Engineer: How does a nanobody grip a site made mostly of loops, where a few aromatic side chains lie among small, polar and charged ones? The target is a carbohydrate-binding module family 20 domain-containing protein from Streptomyces, possibly just one domain of it.

The target sequence is MADADATDVTFSESATTDWGTNVCVVGSLPSLGSWNAADAIPLSSAAYPVWRKLVIVPRSTSFTYKYVERDASGNVTWESGTNRSYTTGGSSGYTTSDTWK

The starting nanobody is QVQLQESGGGLVQAGESLRLSCAASGGTFNIIETGWFRQAPGKEREFVASIFKSGTPAYAMDFVKGRFTISRDNSKNTLYLQMNSLKPEDTAVYYCAALKLIETRGGFDLIVYWGQGTQVTVSS

The two are predicted to dock like this:
């Protein structure tokens, strides 16, 4: 539900994957699963190798996130490195430009 | 329920070509990826190649690179495998597979649908 305190972030992640492996995003916000990998948000492969998903998030909010790969057996592989950070402002939409690391 | 039906298999001589087809029906809009697997006698089923719904090839195993081409015709809901320069080692039952993504309350599930298989036999 969009309201005056909400905006959206389109998460955009470049990744190549094996059969049945899907890229997902998980992060600190409830709308990003509160860091529970089981609740990670699946990204669309419609523009493979770029994976995208629009997620409703609060305006003027800083949060952290990371990408995971989930294979057909349910195994989760986290991307390497530290958590990514993003900050929304007052705008009506935001887009990341990330690459699997 | 998604139903997959393969065709185009048969007996061929080494060096010849075959084109396999896989017709999909029944609730296909949530299918995100389709592909080909094969199973030789006494061996486990192995992945060959796959393609996303968009028509973008996803992945193909090294042992078939340059010889097999995966493609799809979305107007016919049909997946193809063009197999060139066939070798006796390619003898197997070839299976079509489709991945369906089901969104759940706390995430998603993946369901794999399988065809019944089509025999490819390559004689030396």
């Amino acid at each position: 539900m969009a309201d005056a305190d909400a905006t959206d972030v389109t998460f955009s992640e470049s990744a190549t994957t094996d059969w049945g492996t899907n890229v997902c995003v998980v992060g600190s916000l409830p709308s990003l699963g509160s860091w529970n990998a089981a609740d990670a948000i699946p990204l669309s492969s419609a523009a493979y190798p770029v994976w995208r998903k629009l997620v409703i998030v609060p305006r003027s909010t800083s949060f952290t996130y990371k990408y995971v790969e989930r294979d057909a057996s349910g195994n989760v592989t986290w991307e390497s490195g530290t958590n990514r950070s993003y900050t929304t402002g007052g705008s009506s939409g935001y887009t990341t430009s990330d690459t699997w690391k | 329920q998604v139903q997959l039906q393969e065709s185009g298999g048969g007996l061929v001589q080494a060096g010849e070509s075959l084109r396999l087809s896989c017709a999909a029906s029944g609730g296909t809009f949530n299918i995100i990826e389709t592909g080909w697997f094969r199973q030789a006698p006494g061996k486990e089923r192995e992945f060959v190649a796959s393609i996303f719904k968009s028509g973008t090839p996803a992945y193909a195993m090294d042992f078939v690179k340059g010889r097999f081409t995966i493609s799809r015709d979305n107007s016919k809901n049909t997946l193809y495998l063009q197999m060139n320069s066939l070798k006796p080692e390619d003898t197997a039952v070839y299976y079509c597979a489709a991945l369906k993504l089901i969104e759940t309350r706390g995430g998603f599930d993946l369901i794999v649908y399988w065809g019944q298989g089509t025999q490819v036999t390559v004689s030396s």

Analyst: It has to cover greasy surfaces without stranding polar groups. All structures and binding changes here are computed predictions, and no measurement confirms them. Numbering runs sequentially along each chain, with no antibody scheme, and mutations are always in the binder.

Engineer: Take T34S/Y59S, in CDR1 and CDR2. What do the old residues touch?

Analyst: The start has no reliable pose, so I cannot say. Predicted binding is improved, and this mutant becomes the working design. Both serines graze the target's W19, and S59 also brushes its T17 and D18. Smaller side chains may ease the approach, but neither mutation can be credited alone.

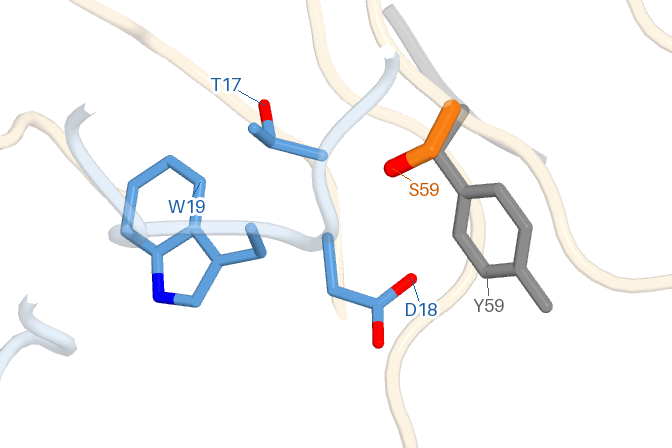
Y59S near target T17, D18 and W19, with the old side chain gray, the new one orange and target residues blue. Dashes in these pictures mark polar contacts in a single prediction; the description keeps to bonds found in a majority of the models.

Engineer: What about F52Y? This CDR2 phenylalanine rests against the target's S45, Y48 and W51.

Analyst: The mutant is predicted to bind far more weakly, and it has no dependable pose. The added hydroxyl may crowd that patch or be buried without a partner. F52 stays.

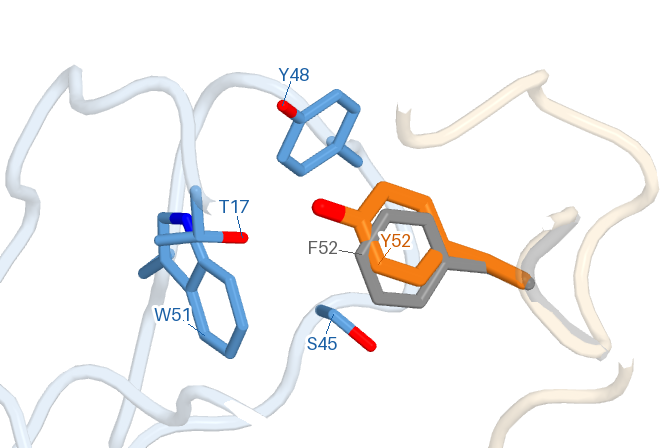
F52Y laid onto the earlier design's pose, with target T17, S45, Y48 and W51.

Engineer: A58, also in CDR2, only skims the target's Y48. How does A58K fare?

Analyst: It is superior by the score and is carried forward. The lysine lies against target T17 and Y48 and hydrogen-bonds to T17 and the D18 backbone. Its reach and polar tip probably outweigh the packing lost between binder F52 and target W51, and between binder S54 and target A46.

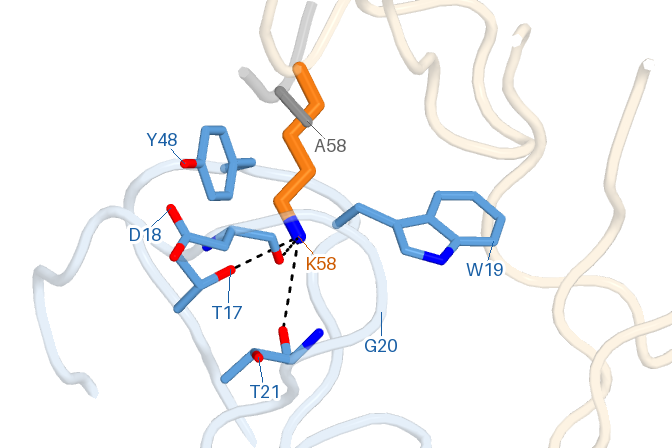
A58K with target T17, D18, W19, G20, T21 and Y48.

Engineer: In CDR3, L99 sits against the target's W19 and G20. What does L99A do?

Analyst: Predicted binding is sharply reduced, with no convincing pose. In this design, at least, the leucine's nonpolar bulk seems to help hold the tryptophan, so the working design keeps it.

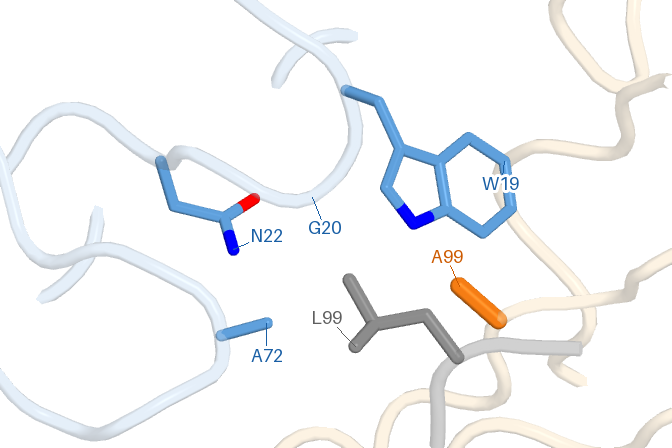
L99A beside target W19, G20, N22 and A72.

Engineer: And S34M, where the serine just reaches the target's W19?

Analyst: Predicted binding is essentially unchanged. Methionine makes the same glancing contact, so its extra length apparently finds nothing useful. S34 remains.

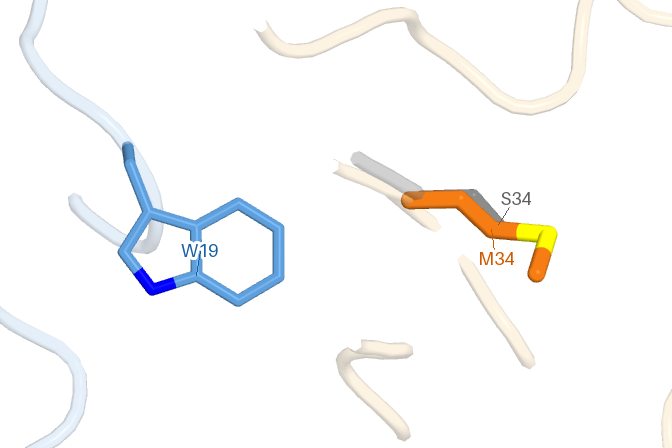
S34M next to target W19.

Engineer: The binder's K53, in CDR2, has no lasting contact with the target. What happens with K53P?

Analyst: This mutant is predicted to bind more tightly and becomes the working design. Proline makes no lasting contact either, and binder K58 stops packing against target T17, so the contacts do not explain the gain. Proline might stiffen the loop in a useful shape.

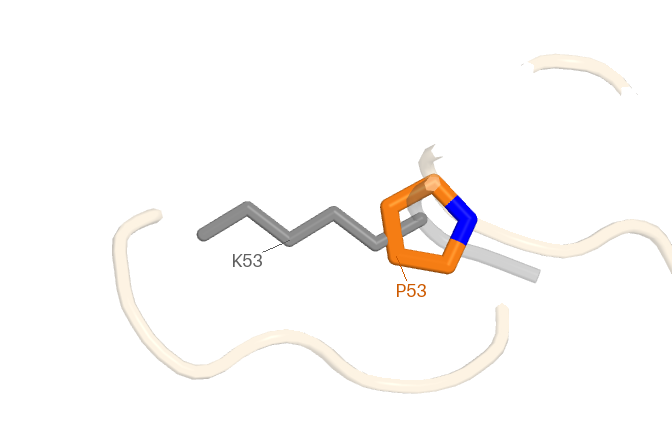
K53P, with no target residue close enough to be drawn.

Engineer: How about I32T in CDR1? The isoleucine lightly touches the target's N22.

Analyst: It is inferior by the score, so I32 stays. Threonine holds no steady contact, although binder K58 regains its packing on target T17. A shorter, more polar side chain probably covers this spot less well.

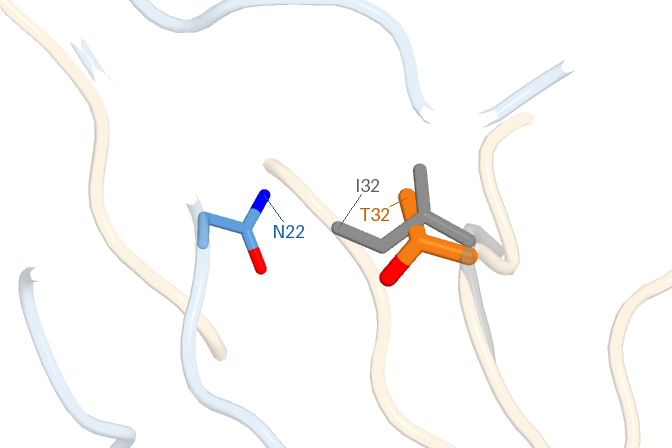
I32T near target N22.

Engineer: V112 in CDR3 brushes the target's W19 and A72. What comes of V112W?

Analyst: Predicted binding is greatly reduced, and no trustworthy pose emerges. The space may be too tight for an indole ring. The valine is retained.

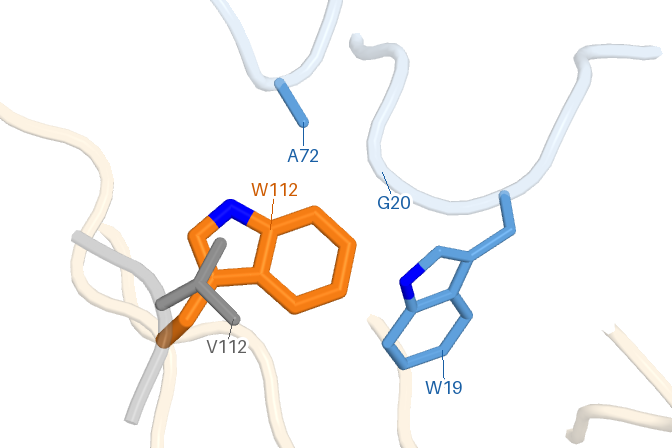
V112W with target W19, G20 and A72.

Engineer: Back at L99, against the target's W19 and G20, what does L99Y give?

Analyst: A mutant that is far inferior by the score and cannot be placed reliably. A rigid ring with a hydroxyl probably fits this space poorly, so L99 is kept.

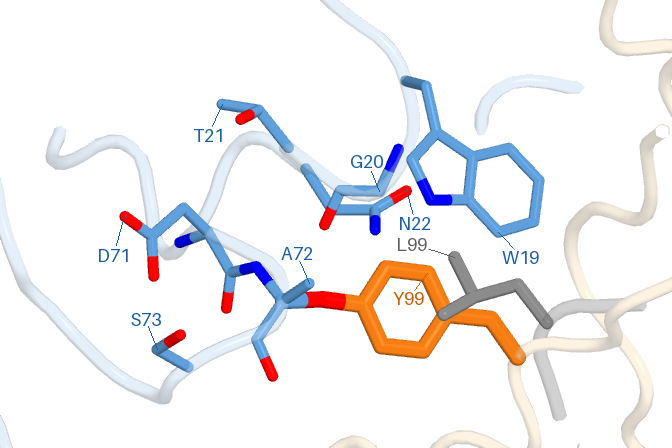
L99Y among target W19, G20, T21, N22, D71, A72 and S73.

Engineer: Suppose we combine S34T/L99A. The serine grazes the target's W19, while the leucine lies on W19 and G20.

Analyst: The pair is predicted to bind much more weakly and is dropped. It has no settled pose, as with L99A alone, so threonine's extra methyl does not appear to make up for the shortened leucine.

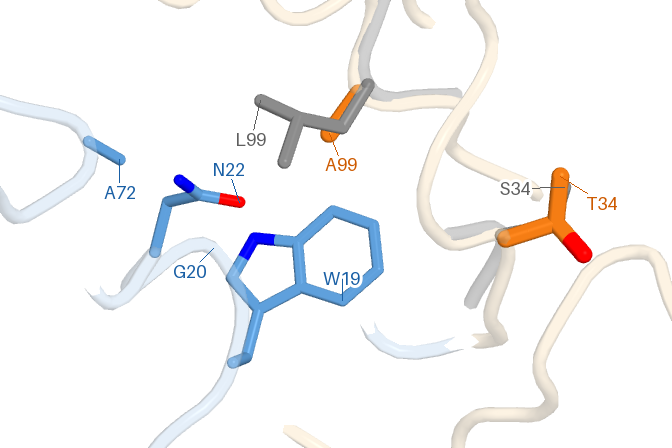
S34T/L99A with target W19, G20, N22 and A72.

Engineer: G107 in CDR3 makes faint contact with the target's A38 and D39. What about G107P?

Analyst: Predicted binding is reduced. Proline still brushes target A38, and now R70 instead of D39. The loop may need backbone angles that glycine allows and proline forbids, and glycine stays.

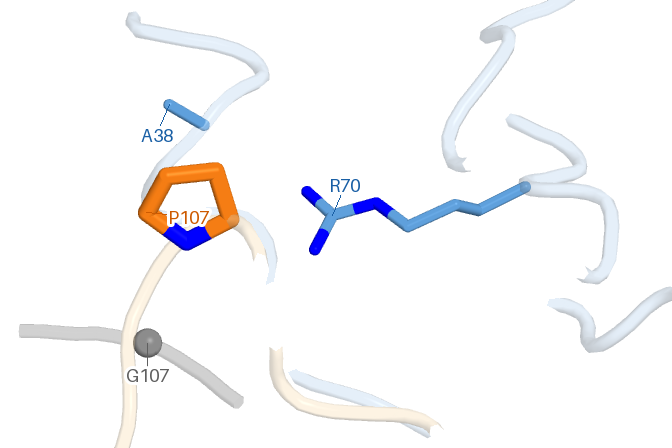
G107P with target A38 and R70, the old binder laid onto the new pose.

Engineer: T56 in CDR2 has no consistent partner on the target. How does T56V do?

Analyst: Predicted binding is improved, and the mutation joins the working design. Valine packs against the target's Y48. It has nearly threonine's shape with a methyl replacing the hydroxyl, which likely suits an aromatic neighbor better.

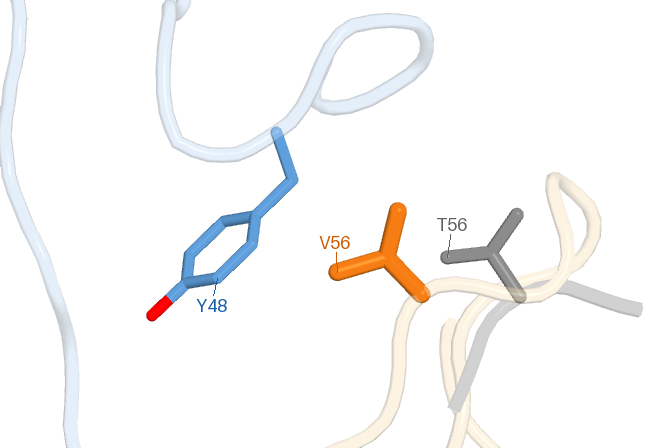
T56V beside target Y48.

Engineer: Consider G106Y/L110T/V112F, all in CDR3. G106 skims the target's A38 and D39, L110 packs against its N22, D71 and A72, and V112 brushes its W19 and A72.

Analyst: This mutant is far inferior by the score and is set aside, with no credible pose. Lost leucine packing or crowding by either new ring could be responsible, but the three cannot be separated.

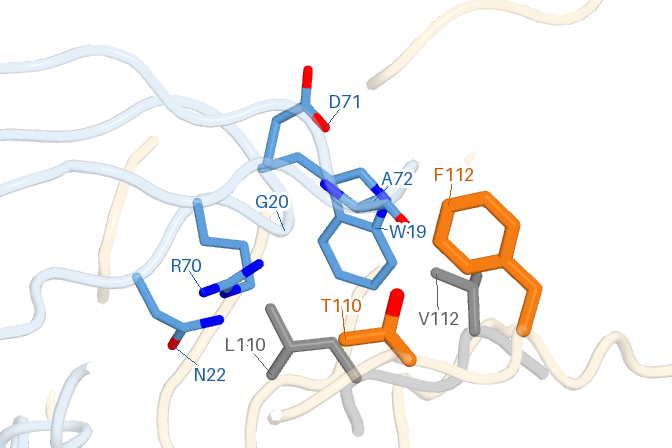
L110T and V112F with target W19, G20, N22, R70, D71 and A72.

Engineer: What of S59Y/L99A/E103F? By now S59 has no steady contact, L99 still lies on the target's W19 and G20, and E103 in CDR3 just reaches the target's K53.

Analyst: The mutant is predicted to bind more tightly and becomes the working design. F103 packs on target P42, A99 keeps contact with W19, and Y59 has no steady partner. Binder I32 gains packing on target N22 and a backbone hydrogen bond to S45, while binder S54 meets target A47. Binder K58 loses its hydrogen bonds to target T17 and D18 and its packing on Y48.

Engineer: But L99A alone is predicted to be very costly.

Analyst: Yes, so its effect evidently depends on the surrounding sequence. The binder may settle differently here, with a ring against the target's proline compensating for the smaller residue, but no single mutation can claim the gain.

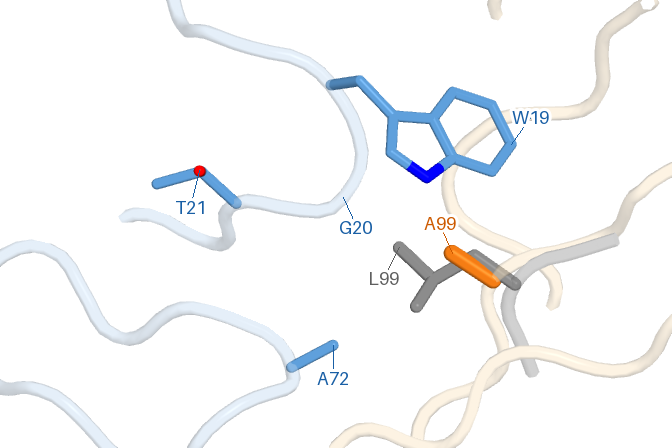
L99A with target W19, G20, T21 and A72.

Engineer: Now I32Y/P53W/A98Y. I32 has those contacts with the target's N22 and S45, P53 now rests on S45 too, and A98 in CDR3 grazes the target's W19.

Analyst: Predicted binding is heavily reduced, and the pose becomes uncertain. Three large rings probably overfill the space, though any one might be at fault. None is adopted.

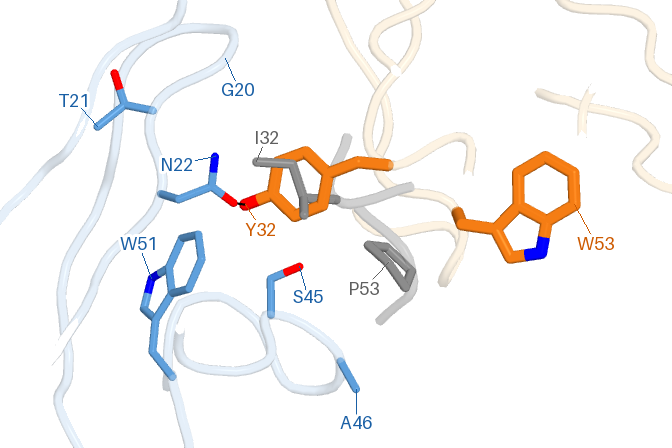
I32Y and P53W with target G20, T21, N22, S45, A46 and W51.

Engineer: How does E33Q/S34T/D109E compare? E33 in CDR1 packs on the target's W19 and hydrogen-bonds to its G20 backbone. S34 brushes W19, and D109 in CDR3 brushes the target's R70.

Analyst: It is inferior by the score and is not kept. Q33 and T34 preserve the old contacts, while E109 has none that lasts. Binder F52 gains packing on target W51, and binder K58 forms a salt bridge with target D18, so the contacts give no clear explanation.

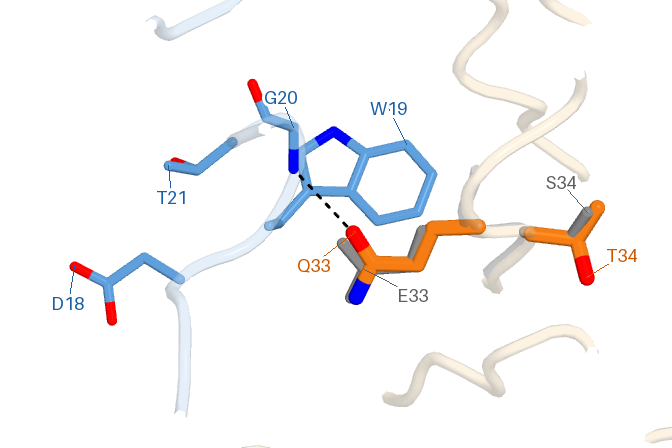
E33Q and S34T with target D18, W19, G20 and T21.

Engineer: And S50Y/F103Y? S50 in CDR2 lies against the target's W19, and F103 against its P42.

Analyst: The mutant is predicted to bind much more weakly, so the working design stands. Both contacts survive, and Y50 adds hydrogen bonds to the backbone of target T17 and W19. However, binder L110 loses its packing on target T21 and D71. The larger residue at 50 may displace the binder, though the hydroxyl at 103 could also contribute.

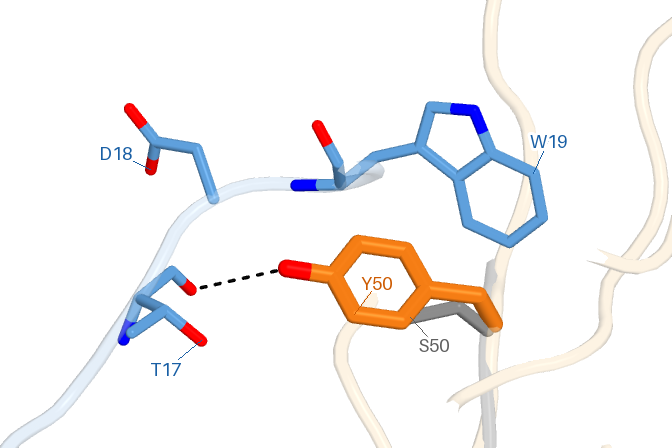
S50Y beside target T17, D18 and W19.

Engineer: F52 currently packs on the target's Y48. What does F52L do?

Analyst: Predicted binding is greatly reduced, and F52 stays. Leucine still meets Y48, and binder K58 gains a hydrogen bond to target T17. But binder I32 loses its backbone bond to target S45, and binder S54 loses both its packing on target A47 and its bond to the Y48 backbone. Taken with F52Y, this suggests that a plain phenyl ring best fits here and supports the neighboring contacts.

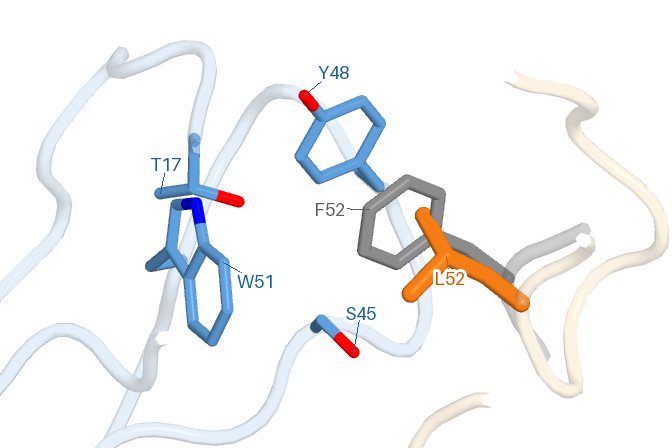
F52L with target T17, S45, Y48 and W51.

Engineer: Which design is best overall?

Analyst: The one reached with S59Y/L99A/E103F. It is far superior to the start by the score, and its predicted interface is confident. It carries T34S/K53P/T56V/A58K/L99A/E103F, with position 59 back to tyrosine.

Its sequence is QVQLQESGGGLVQAGESLRLSCAASGGTFNIIESGWFRQAPGKEREFVASIFPSGVPKYAMDFVKGRFTISRDNSKNTLYLQMNSLKPEDTAVYYCAAAKLIFTRGGFDLIVYWGQGTQVTVSS

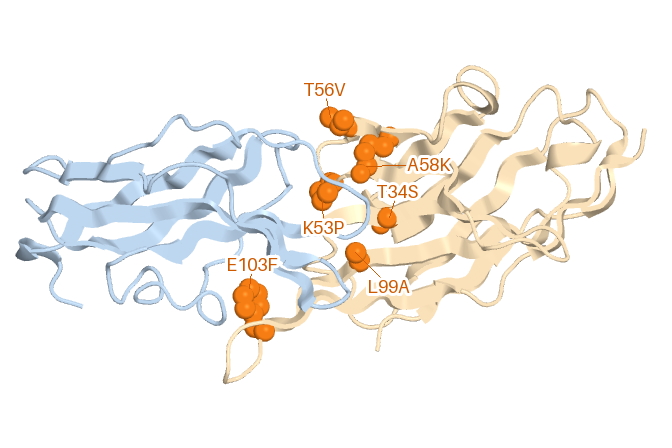
The whole final complex, target pale blue and binder pale orange, with side chains that differ from the start as orange spheres.

Engineer: So what does this target want from a binder?

Analyst: The predictions favor enclosing the target's W19 with binder E33, the framework rings F37 and F47, and the small S50, A97 and A99. Around the target's Y48 they favor phenylalanine at 52, valine at 56 and a hydrogen-bonding serine at 54, with proline at 53 against target S45 and lysine at 58 reaching the target's T17 backbone.

Hydrophobic side chains carry most of the rest. Binder I32 and L101 cover target N22, while L101, F103 and F108 gather on target P42. F108 also meets target C24 and R70, and binder L110 spans target T21, D71 and A72.

The predictions argue against tyrosine or leucine at 52, threonine at 32, proline at 107, tyrosine at 99 and tryptophan at 112. Added rings at 32, 50, 53, 98 and 106 are suspect too, though they appear only in combinations. Alanine at 99 is favored only alongside Y59 and F103 in the design that also has V56, and extra hydrogen bonds appear to be a poor trade when the surrounding packing is lost.